Biochemist: The target is a bacterial tRNA (cytidine(34)-2'-O)-methyltransferase: MFNIALLWPQIPPNTGNIIRLCANIGCHLHLILPMGFSLQDKQLRRAGLDYHDLTHITQHQNFDAFMRYVQQHQRRPLLCTSKAGQRYDHVTFQASDTLLFGPETIEIPQTIMSMIPEKDRLRIPMQAGARCLNLANAVSVIAYEAWRQMDFIQGK

The starting design is a 63-residue minibinder: DLLEEVISLRDYIAHLKRKRARLLAKGDAADDYDKGVIKFLSVSIARLEAELAAAIEEYERNQ

Computed backbone of the complex, before any changes:
């Protein structure tokens, strides 16, 4: 099954929504430190999350540690960014994919961008002049397209 | 409770400030990645300090 990865998550309700999404669709969640909040954050817990769902989360100390993990497990990191030339609906998703999303509040450093080949970057199309989507919304759009391409495996 | 929230926020802010201080100590040796982390931590600390101030006010109102 494909996985989700968040680089430097900052907003607890967004991460809480994504944890629930991952539990609902049966994918693993990766958090790339640092985070702008503690996993014990009141807003994260108020989202009604079962702490059992937190056992399906892997934390990485930094981006290099995450990249070593995906290489060791032969996974393909795909970066969702508004700067990608390729629309997400033109991507053929695979069970070995890890869908990577950038931080909510800052631009991804060029050092990180350069580690992801242009062919492995994808964007969600928007109307001209639109602002970026909320992180949880962007994750949901990409994750459900990937799952749809897998014929909603183990879904009802 | 409100006091536990105040303590937890204060301690986490201190944790993030220590991480930022170690990166800042690199000076000119900091690369683009380090600068990105410093910027992220600075935004995060500012937001958490505002949350802490609000939590302290709420706690004091309920004394």

Where does it sit?

Structural biologist: Mostly across loops. Binder helix 2 lays Y33, V37, F40 and L41 on a largely nonpolar surface that includes target W8, P34, F63 and I106. From helix 1, Y12 meets target M35 to S38, and E5 forms a salt bridge with target K42. All structures and outcomes here are computed predictions, untested by experiment.

Biochemist: Which way, if any, does binder substitution K39→N move binding?

Structural biologist: Sharply downward, in the prediction. K39 in helix 2 rests against target I106, whereas the variant has no reliable placement. Asparagine probably lacks the hydrocarbon length to cover that isoleucine.

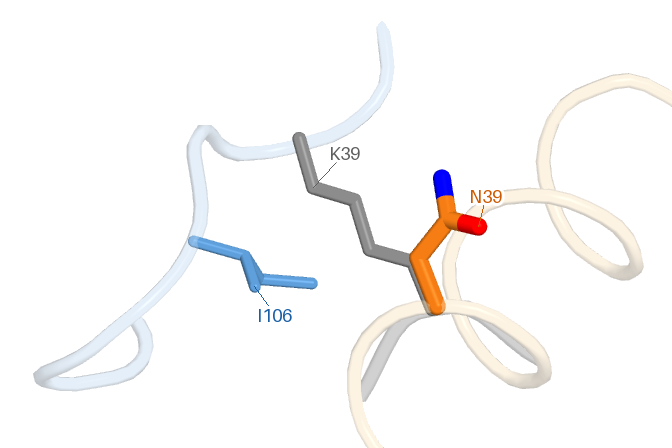
K39→N on the earlier pose beside target I106, with the old side chain gray, the new orange and target residues blue. In every panel, a dashed line is a polar contact in that particular model; only those that persist from model to model count as bonds in the text.

Biochemist: Are D32→T, V37→F and F40→L together a gain or a loss?

Structural biologist: A large predicted loss. Binder D32 hydrogen-bonds to target Q110 and T111, V37 touches target W8 and P34, and F40 spans several loops. The variant's placement is uncertain, and none of these helix 2 substitutions can be blamed alone.

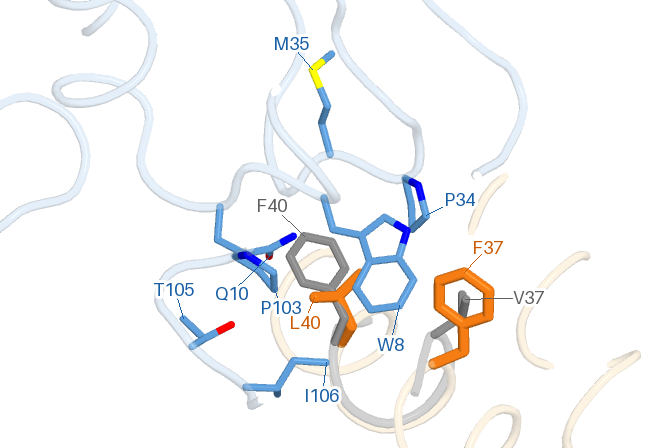
F40→L and V37→F near target W8, Q10, P34 and I106.

Biochemist: What is the verdict on Y33→F?

Structural biologist: Strongly unfavourable, as modelled. Y33 nestles among target W8, F63 and I112 and hydrogen-bonds to the F63 backbone. Phenylalanine keeps the ring yet finds no convincing pose, suggesting that the hydroxyl matters.

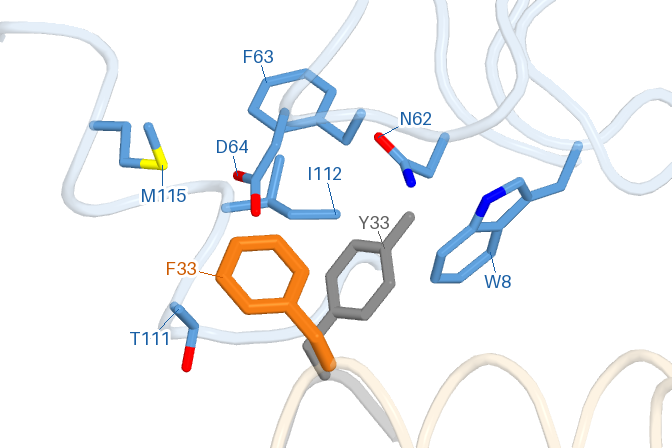
Y33→F near target W8, F63 and I112.

Biochemist: How does Y12→L with G36→T and F40→Y compare with the best design so far?

Structural biologist: Its predicted affinity falls far short, and it docks differently. L12 shifts to target W8 and P34, Y40 trades the broad phenylalanine contacts for target I11, and T36 loses glycine's faint contacts. Their separate effects are unclear.

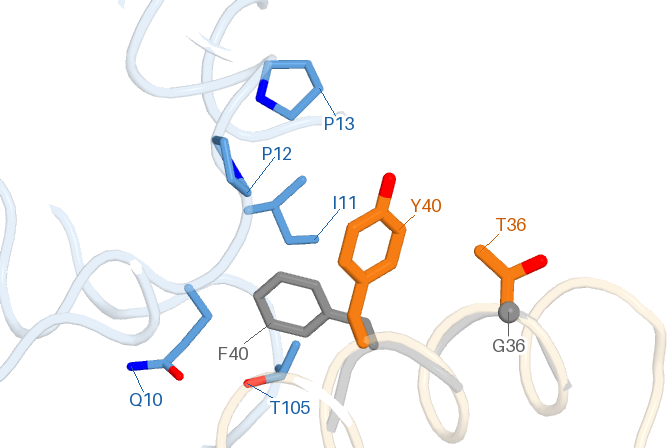
F40→Y and G36→T near target Q10, I11 and T105, with the old binder laid onto the new pose.

Biochemist: Where does S44→R take binding?

Structural biologist: Far downward, by computation. S44 in helix 2 hydrogen-bonds to target Q10. With arginine no dependable pose emerges, perhaps because it crowds the loops.

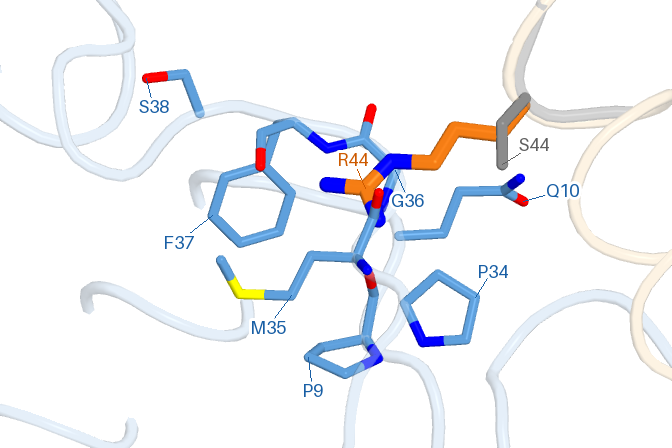
S44→R on the earlier pose near target Q10 and P34 to S38.

Biochemist: Is binder G36→R a gain or a loss?

Structural biologist: A heavy predicted loss. This helix 2 glycine grazes target W8, I106 and P109, and the variant cannot be placed reliably. Having no side chain probably lets the helix approach closely.

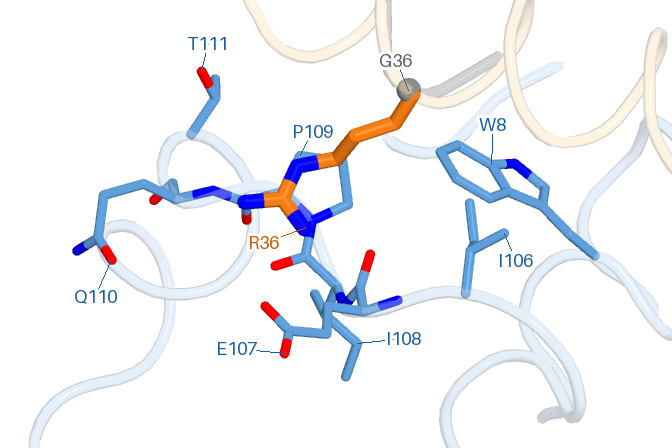
Binder G36→R on the earlier pose near target W8, I106 and P109.

Biochemist: Your verdict on L48→F?

Structural biologist: Very unfavourable for modelled binding. L48 in helix 2 only brushes target G36, and the variant's pose is uncertain. The ring may be too bulky, but so slight a contact explains little.

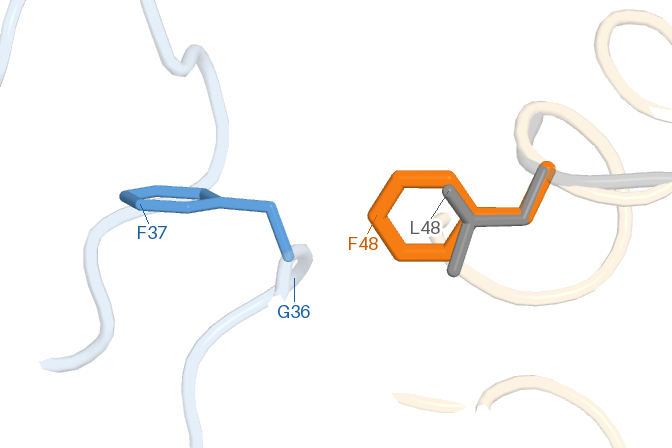
L48→F on the earlier pose beside target G36 and F37.

Biochemist: How does R47→D compare?

Structural biologist: It closely matches the best design so far in predicted affinity. R47 in helix 2 skims target Q10, I11 and T105. Aspartate gains a hydrogen bond to Q10 while binder S44 loses its own, plausibly an even exchange. The starting design stays.

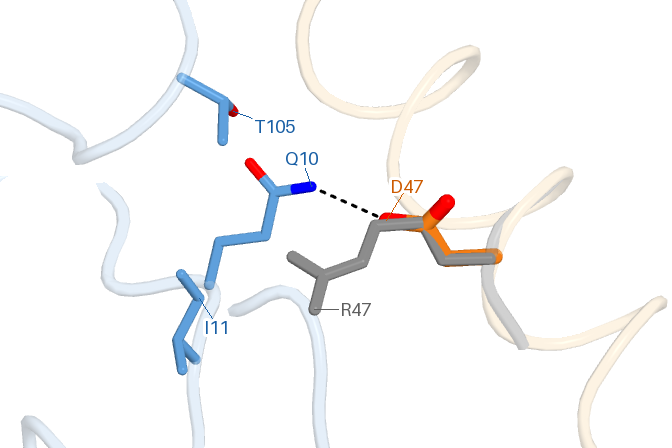
R47→D near target Q10, I11 and T105.

Biochemist: Which way does K39→F move binding?

Structural biologist: Steeply down in the prediction, with no trustworthy pose. A ring might seem suited to target I106, but lysine's flexible stem or its charge apparently serves better.

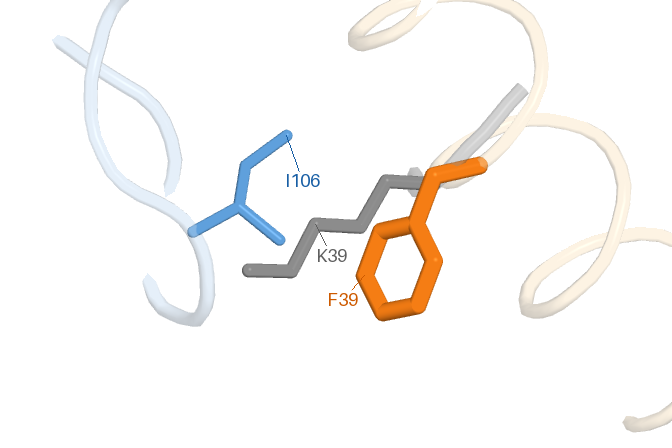
K39→F beside target I106.

Biochemist: Gain or loss for Y33→N?

Structural biologist: A large computed loss, leaving the placement unresolved. Asparagine is probably too short and polar to replace either tyrosine's packing or its bond to the target F63 backbone.

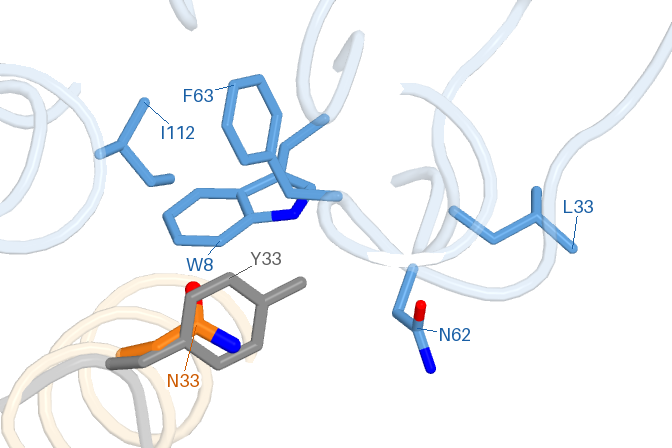
Y33→N on the earlier pose near target W8, F63 and I112.

Biochemist: What verdict does R22→A get?

Structural biologist: Favourable; predicted binding rises, and A22 is carried forward. Neither side chain at this helix 1 position steadily touches the target, so contacts do not explain it. Alanine's preference for helices might contribute.

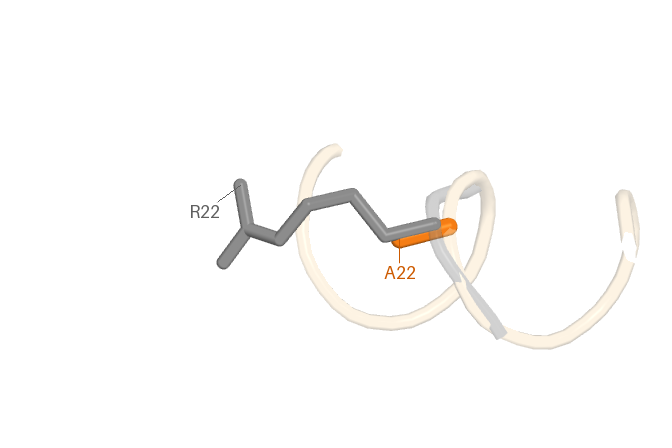
R22→A, with no target residue close enough to draw.

Biochemist: How does adding L16→E compare with that design?

Structural biologist: It falls far short in expected affinity. L16 in helix 1 lightly touches target M35, and the variant lacks a reliable pose. A charge may be poorly tolerated beside that nonpolar residue.

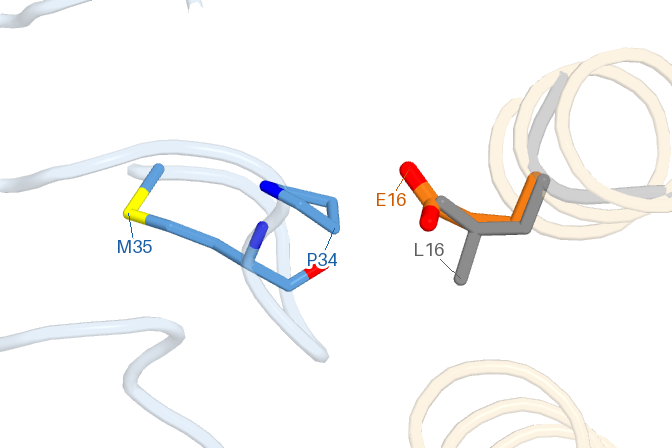
L16→E on the earlier pose near target P34 and M35.

Biochemist: In what direction does Y12→G move binding?

Structural biologist: Far downward, as modelled. Y12 lies against target F37 and S38 and hydrogen-bonds to the backbone of M35 and F37. Glycine removes that whole side chain, which likely explains why no convincing pose remains.

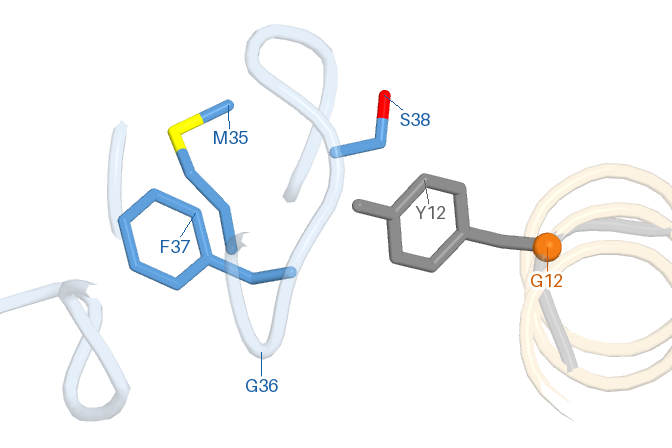
Y12→G on the earlier pose beside target M35 to S38.

Biochemist: Is Y12→F a gain or a loss?

Structural biologist: A predicted gain, making it the best design so far. Phenylalanine gives up the hydrogen bonds but covers target G36, F37 and S38, while binder Y33 picks up target T111. Here the ring seems to matter more than the hydroxyl.

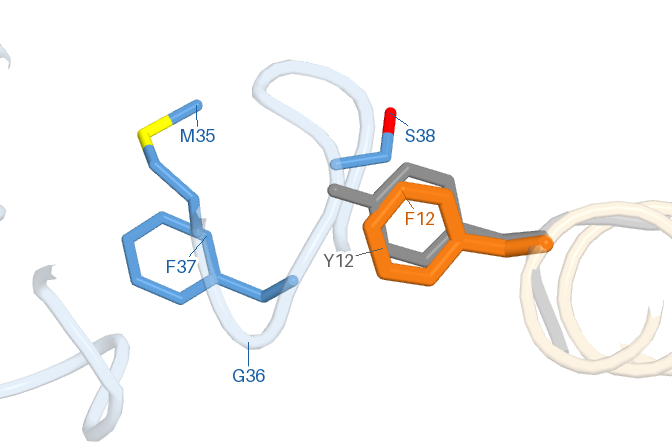
Y12→F beside target M35 to S38.

Biochemist: And the verdict on D1→Q?

Structural biologist: Neutral; computed binding is about level, and D1 stays. Its backbone hydrogen bond to target K42 disappears with glutamine, suggesting that this contact at the binder's tip adds little.

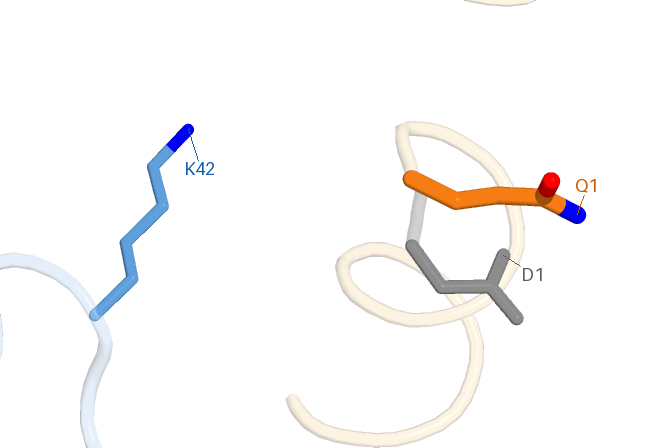
D1→Q beside target K42.

Biochemist: How does F12→Y with K19→Q and D31→T compare?

Structural biologist: It is predicted to outperform the best design so far, and all three are kept. Y12 regains its bonds to the target backbone. Q19 in helix 1 just reaches target P34, where lysine had no steady contact, and binder loop position 31 has none before or after. Binder D32 loses its bonds to the backbone of target Q110 and T111. No single substitution earns the credit, especially as phenylalanine beats tyrosine when compared alone.

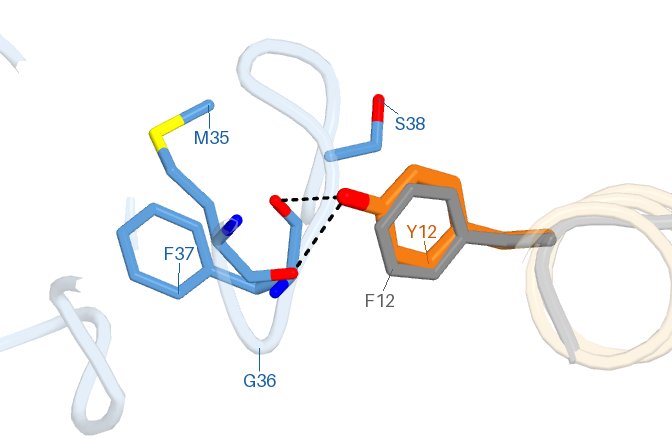
F12→Y beside target M35 to S38.

Biochemist: Which way do Y12→L, D32→S and F40→V move binding?

Structural biologist: Sharply down, in the prediction. L12 retains only target F37. V40 touches target W8, Q10 and I106 but loses P9 and P34 to G36. S32 hydrogen-bonds to target T111, and binder R47 gains target P12 and a bond to the target G36 backbone. Losing two rings plausibly outweighs those additions, though the substitutions are not separated.

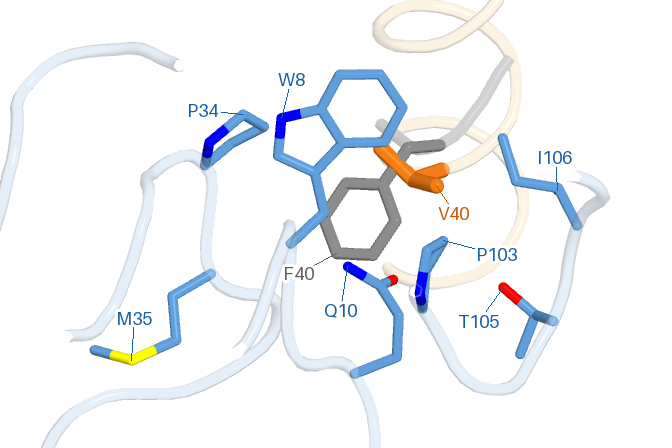
F40→V near target W8, Q10, P34 and I106.

Biochemist: Which design is best overall?

Structural biologist: The one carrying K19→Q, R22→A and D31→T, with a confidently modelled interface and far better predicted binding than the start: DLLEEVISLRDYIAHLKRQRAALLAKGDAATDYDKGVIKFLSVSIARLEAELAAAIEEYERNQ

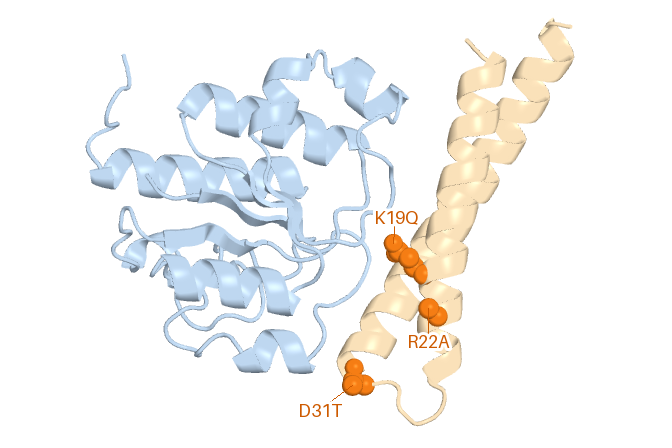
The final complex, with the target pale blue, the binder pale orange and side chains differing from the start as orange spheres.

Biochemist: What does this target want from a binder?

Structural biologist: The predictions favour aromatic rings against its loops: tyrosine at binder position 33, reaching the target F63 backbone; tyrosine or phenylalanine at 12, against target F37 and S38; and probably phenylalanine at 40, across target W8 to Q10 and P34 to G36, although that position never changes alone. Binder V37 and L41 add nonpolar packing around target P34, and E5 pairs with target K42.

Around those, they favour keeping binder K39 against target I106, glycine at 36, serine at 44 and leucine at 16 and 48, while positions 1 and 47 tolerate the substitutions tried. Alanine at 22 is favoured despite having no steady contact. They argue against removing the rings or the Y33 hydroxyl, adding bulk at binder positions 36, 44 or 48, and placing a negative charge at 16.